# A helical minibinder against a Nitrospinota glutaredoxin

The target was a glutaredoxin from Nitrospinota, possibly a single domain of the full protein.

Target sequence: MKSISLIYSSSCPNYKPTRQMLEEIGLAFIEINQDDLHEGCFGKNFSSPTVLVDNDIVIFGGETDSSEGACTTNLPDNEELRNLLSGLT

Starting binder, 94 residues: NRERRKKQRIIARFFRKLGDFMLFYEFQEFMWDTALEFVEKTGKSKKKAMDFYDKLISISAEMIEKNPGMDPDELLKEMIEAVKKAFEEEVALN

The predicted pose of the binder on its target:
């Protein structure tokens, strides 16, 4: 079974539309709140929001070099996200 | 830190084989808590906790790379024991 992780920080609230789209698509996912992660944790390496499959494949977002929180730009809309996730079905 | 990220990706891919994606985050917490215990026990700075955490990440990634055919559940058990052993050795040296 493939796993979907939504990685986010509360400092970048743009994750909320992404969470809503995942819920509407009906895919099970796990939320990883960066605010709860220790410094140096794998999940801290990503912009908010980032969607990963199997802790490996970036659907959108990505790694950031910033030690400060970074916000993902150009978030996919519902149609784009469905297309990006279509290979999981 | 590029080297840390490379090793973290090796470890993340290993936990994909186990099929339990939250277990990856639990193992990372275990390594971090071990590093915090090391500095608390030895009186070292919090900067030294990050240095030791990076060492634990390196040990874990190396074990994965050296044992590509090992049963993932068995390898995880050995990785946990290796982290515990590294803690004991590091405390003894400091």
């Amino acid at each position: 079974m493939k796993s979907i992780s939504l990685i986010y920080s509360s400092s970048c609230p743009n994750y909320k539309p992404t969470r809503q789209m995942l819920e509407e698509i009906g895919l099970a996912f796990i939320e990883i709140n960066q605010d709860d992660l220790h410094e140096g944790c794998f999940g801290k390496n990503f912009s908010s929001p980032t969607v990963l499959v199997d802790n490996d494949i970036v659907i959108f977002g990505g790694e950031t070099d910033s030690s400060e929180g970074a916000c993902t730009t150009n978030l996919p809309d519902n149609e784009e996200l469905r297309n990006l996730l279509s290979g999981l079905t | 830190n590029r080297e840390r990220r490379k090793k973290q990706r090796i470890i993340a891919r290993f936990f994909r084989k186990l099929g339990d994606f939250m277990l990856f985050y639990e193992f990372q917490e275990f390594m971090w808590d071990t590093a915090l215990e090391f500095v608390e026990k030895t009186g070292k700075s919090k900067k030294k906790a990050m240095d030791f955490y990076d060492k634990l990440i390196s040990i874990s990634a190396e074990m994965i790379e050296k044992n590509p055919g090992m049963d993932p559940d068995e390898l995880l058990k050995e990785m946990i024991e290796a982290v515990k052993k590294a803690f004991e050795e590091e405390v003894a040296l400091n």

The site on the target ran from strand residues Ser3, Ile30 and Ile32 across the His38–Cys41 loop to helical Phe42 and Asn45. Acidic patches lay at Asp54–Asp56 and Glu63–Asp65. The binder met this surface with three helices.

Each mutant carried one swap and was compared with the parent sequence, meaning the best design up to that point. All structures and effects here came from computer modelling, and however plausible, they remain untested predictions.

## The target's Phe42 and Asn55

F24V, in binder helix 2, was predicted to be damaging. Phe24 had rested against the target's Phe42 and Asn55, whereas valine only grazed Asn55. The binder's Gln28 moved against Phe42, but its Arg5 lost a salt bridge to target Glu63 and its Glu29 lost a hydrogen bond to target His38. Valine was probably too short to replace the ring.

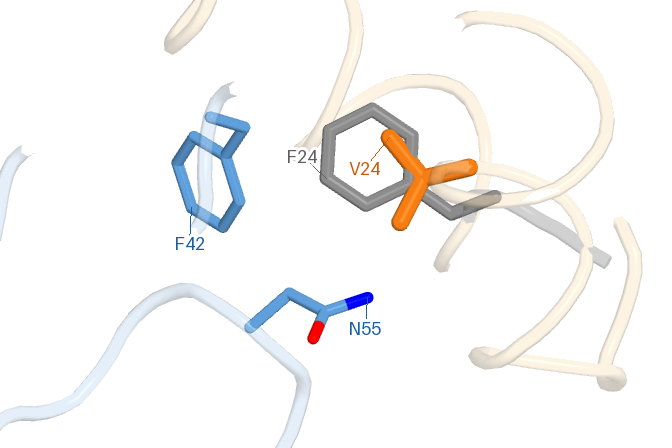
F24V beside target Phe42 and Asn55, with the old side chain in gray, the new one in orange and target residues in blue. Only one of the repeated predictions is pictured each time, with dashes for its possible hydrogen bonds; the text counts only contacts that most of the models share.

The model rated Q8N, in helix 1, as severely damaging. Gln8 had hydrogen-bonded to the target's Gly40 backbone and Asn45 while lying against Phe42. Asparagine kept only the Phe42 contact, suggesting that the same amide, one methylene shorter, could not reach its partners. Binder Tyr25 also slipped off target Leu37 and Gly43.

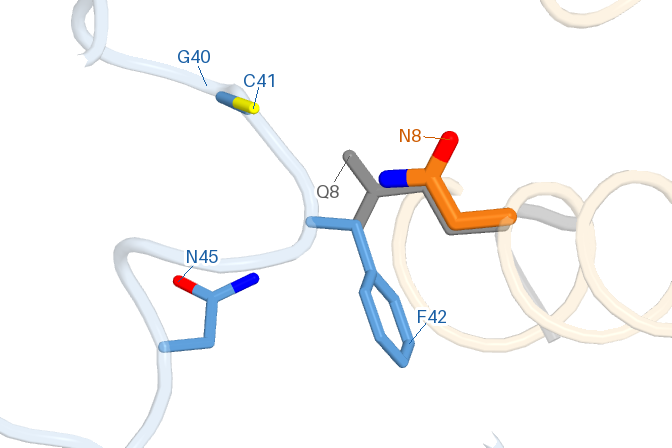
Q8N with target Gly40, Cys41, Phe42 and Asn45.

For F21Y, in helix 2, the prediction was a damaging effect. Phe21 had touched the target's Ser3, Ile30 and Asn55. Tyrosine stayed against Ser3 and Ile30 but left Asn55, and its hydroxyl made no hydrogen bond to the target. The longer ring may have fitted this spot less well.

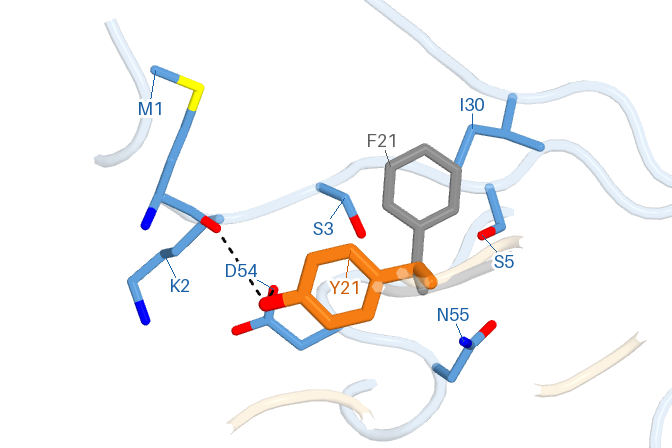
F21Y with target residues including Ser3, Ile30 and Asn55.

## The target's His38–Phe42 stretch and Asp56

Y53R, in helix 3, was predicted to be highly damaging. Tyr53 had hydrogen-bonded to the target's His38 and lain against His38 and Gly40. With arginine, the model could not place the binder with confidence, so no new contacts could be read. A flexible, charged chain was presumably a poor substitute for a flat ring on this loop.

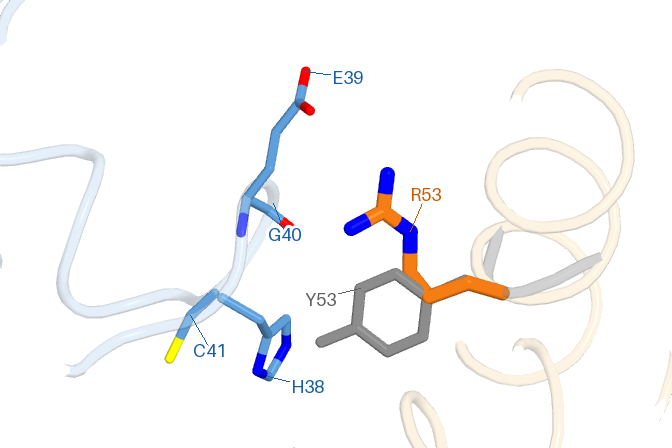
Y53R, overlaid on the parent's pose, with target His38, Glu39, Gly40 and Cys41.

R13Y, in helix 1, was predicted to be tolerated, scoring about level with the parent sequence, which was retained. Arg13 had formed a salt bridge with the target's Asp56, while tyrosine found no consistent partner. That ion pair apparently contributed little.

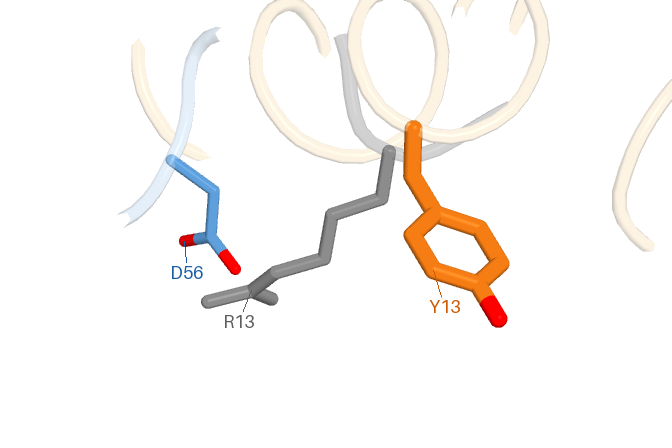
R13Y near target Asp56.

Q28R, in helix 2, came out as severely damaging in the prediction. Gln28 had hydrogen-bonded to the backbone of target Phe42, and the arginine mutant had no reliable bound arrangement. The larger, charged group may not have fitted where the neutral amide sat.

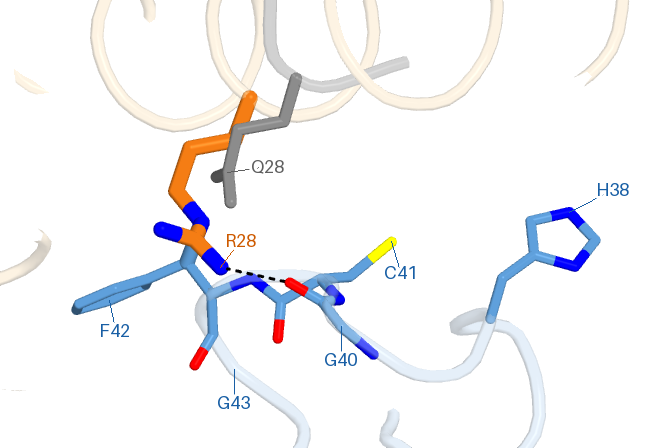
Q28R with target His38, Gly40, Cys41, Phe42 and Gly43.

Q28E was also predicted to be damaging, though less so. Glutamate preserved the bond to the Phe42 backbone and lay against target Cys41 and Phe42. Nearby, binder Tyr25 gave up target Leu37 and Cys41 and bonded to Asn55. Keeping the backbone bond was therefore not enough, perhaps because a negative charge here disturbed the neighboring packing.

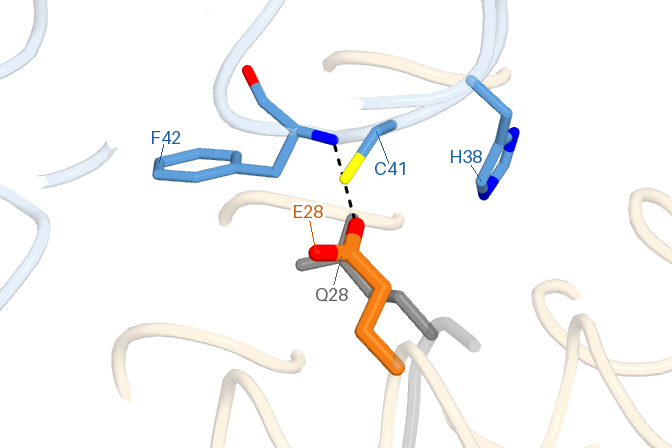
Q28E with target His38, Cys41 and Phe42.

## The target's Asp54 loop and the surface around Cys41

R16T, in helix 1, was predicted to be advantageous and became the parent sequence. Arg16 had leaned on the target's Asp54 and formed a salt bridge with Asp56. Threonine gave up the bridge, stayed against Asp54 and added a hydrogen bond to its backbone. A short side chain gripping the main chain may have been worth more than a mobile ion pair.

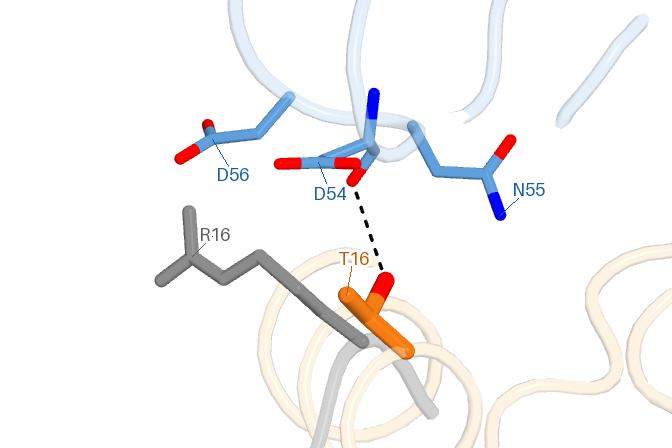
R16T with target Asp54, Asn55 and Asp56.

With Y25F, in helix 2, the predicted effect was strongly damaging. Tyr25 had nestled against the target's Ile32, Leu37, Cys41 and Gly43, and phenylalanine kept all but Gly43. The swap removed only the hydroxyl, which pointed to that group's importance. However, the parent showed no hydrogen bond from it to the target, and the contacts did not explain so large a loss.

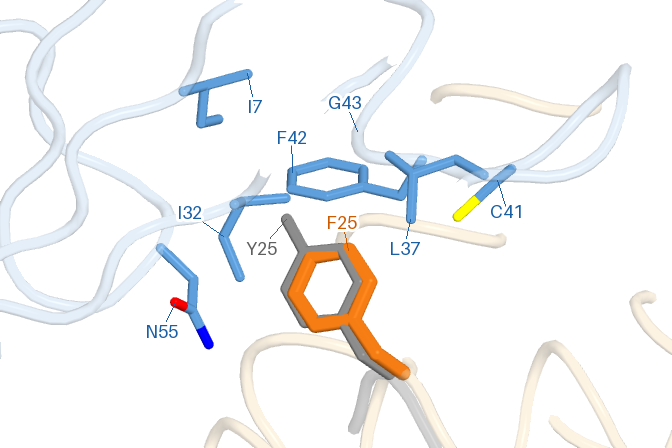
Y25F with target residues including Ile32, Leu37, Cys41 and Gly43.

Q8F was predicted to be highly damaging. The ring lay against target Cys41 and Phe42 but could not reproduce glutamine's hydrogen bonds to Gly40 and Asn45. Binder Arg5 also lost its Asn45 contact and its salt bridge to Glu63. Extra hydrophobic surface did not seem to compensate for the missing polar bonds.

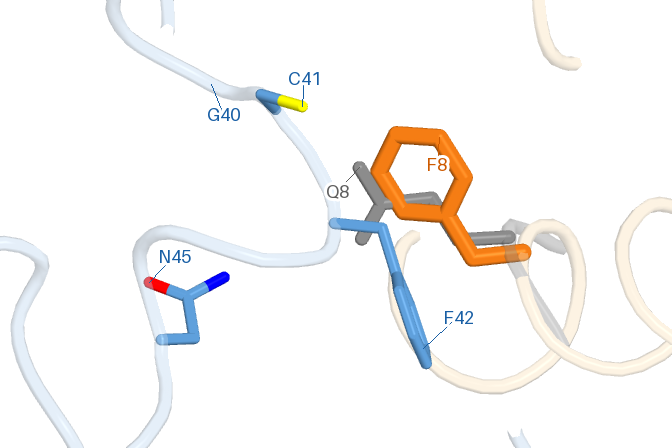
Q8F with target Gly40, Cys41, Phe42 and Asn45.

## The target's His38 and the strand at Ser3

The model found W32Y, in helix 2, to be tolerated, with essentially no change, and it was not carried forward. Tyrosine rested on the target's His38 as tryptophan had, and binder Lys46 gained a salt bridge to target Glu39. Either aromatic ring appeared adequate for covering the histidine.

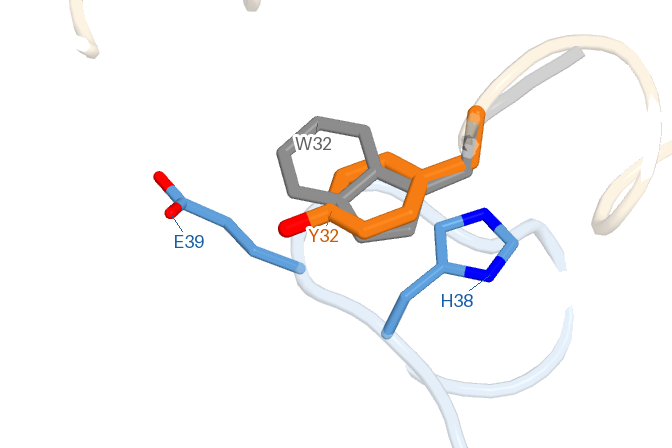
W32Y with target His38 and Glu39.

F21T was predicted to be advantageous, and it joined R16T in the parent sequence. In the preceding parent, Phe21 had touched only the target's Ile30. Threonine kept that contact and hydrogen-bonded to Ser3 and Asn55. Binder Ala12 also settled against target Phe42, and Thr16 bonded to Asn55. Taken with F21Y, this suggested that a hydroxyl helped here when held close to the helix, within reach of these polar partners.

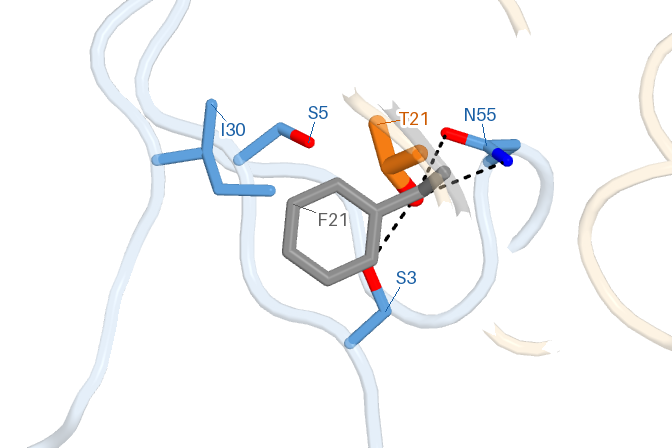
F21T with target Ser3, Ser5, Ile30 and Asn55.

## The target's Gly40–Asn45 segment and Glu63

Q8L was damaging according to the prediction. Leucine touched target Phe42 but had no way to bond to Gly40 or Asn45. The binder also lost the links from Arg5 to Glu63, Ala12 to Phe42 and Thr16 to Asn55. As with asparagine and phenylalanine, touching Phe42 seemed insufficient without glutamine's hydrogen bonds.

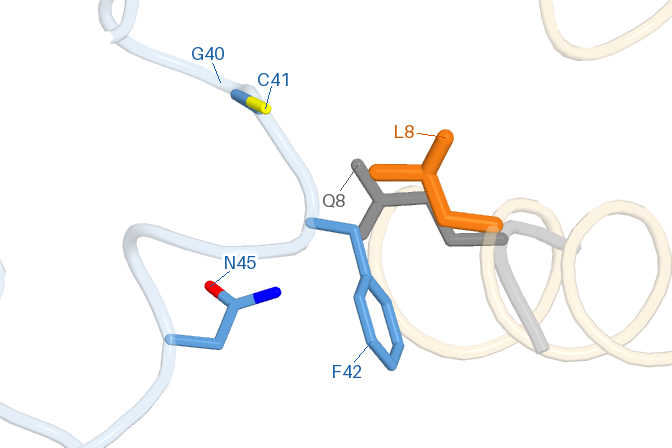
Q8L with target Gly40, Cys41, Phe42 and Asn45.

A strongly damaging effect was predicted for Q28M. Methionine, similar in length to glutamine but lacking its amide, lost the bond to the target's Phe42 backbone and made no lasting contact. Binder Ala12 and Thr21 also came away from target Phe42 and Ile30, respectively. Together with the arginine and glutamate mutants, this implied a need for a polar but uncharged group.

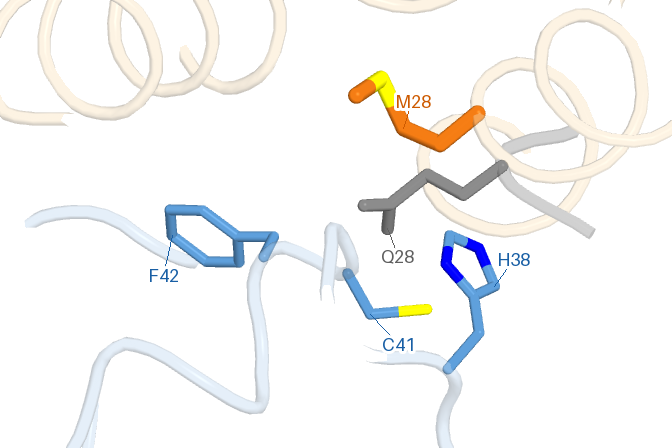
Q28M with target His38, Cys41 and Phe42.

Y53R, now made in the parent carrying Thr16 and Thr21, was again predicted to be severely damaging. Arginine bonded to the target's Gly40 backbone but abandoned His38, and the binder shifted position. Its Gln8 lost the bond to Gly40, and its Arg5 lost Asn45 and Thr64. The tyrosine probably helped hold the whole binder in register.

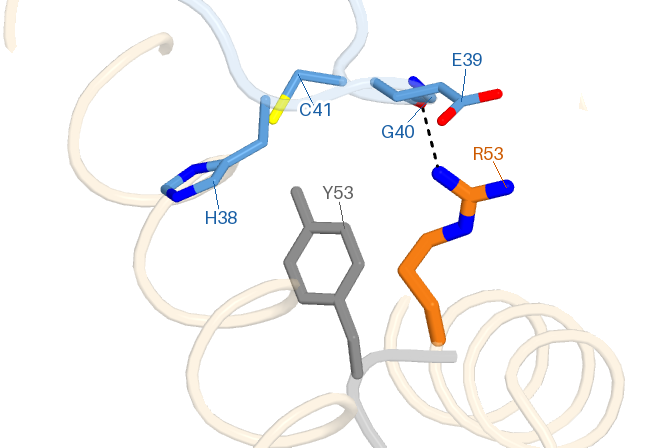
Y53R with target His38, Glu39, Gly40 and Cys41.

R9E, in helix 1, was predicted to be very damaging. Arg9 had formed a salt bridge with the target's Glu63, whereas glutamate made no stable contact. Binder Arg5 left target Asn45 and Thr64 for Phe42 and Phe46, and Gln8 lost its bond to Asn45. Repulsion from the acidic patch likely displaced this end of the helix.

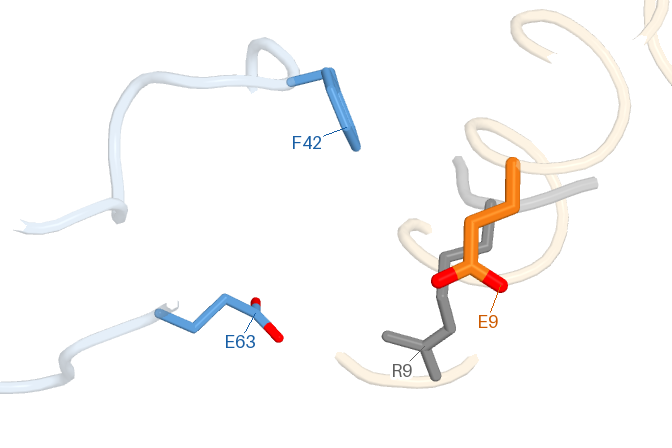
R9E with target Phe42 and Glu63.

## The complete interface

The best design was R16T/F21T. It was predicted to be far better than the starting binder, and its interface was modelled with confidence.

Final sequence: NRERRKKQRIIARFFTKLGDTMLFYEFQEFMWDTALEFVEKTGKSKKKAMDFYDKLISISAEMIEKNPGMDPDELLKEMIEAVKKAFEEEVALN

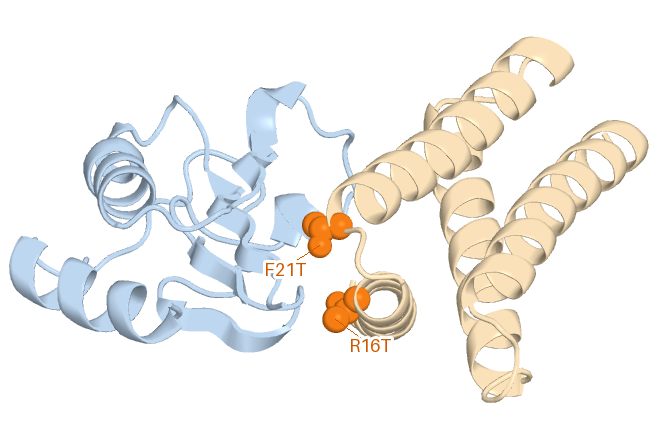
The final complex, with the target in pale blue, the binder in pale orange and the R16T/F21T side chains as orange spheres.

The predictions favored a precise fit along the target's His38–Asn45 stretch. Binder positions 8 and 28 each preferred glutamine, whose neutral amide reached the target's backbone. Position 25 preferred tyrosine, hydroxyl included, against Ile32, Leu37, Cys41 and Gly43. Phenylalanine at 24 covered Phe42, tyrosine at 53 held His38 and Gly40, and either tryptophan or tyrosine served at 32.

Toward the target's Ser3, Asp54 and Asn55, the model favored small hydrogen-bonding side chains, namely threonine at binder positions 16 and 21. Salt bridges to Asp56 appeared dispensable, while Glu63 was paired with binder Arg9 and Arg5, the latter never swapped.

The changes to avoid, on these predictions, were shortening Gln8 or Phe24, making position 8 or 28 hydrophobic, and putting a charge at 28. Tyrosine at 21, phenylalanine at 25, arginine at 53 and an acidic residue at 9 were also disfavored.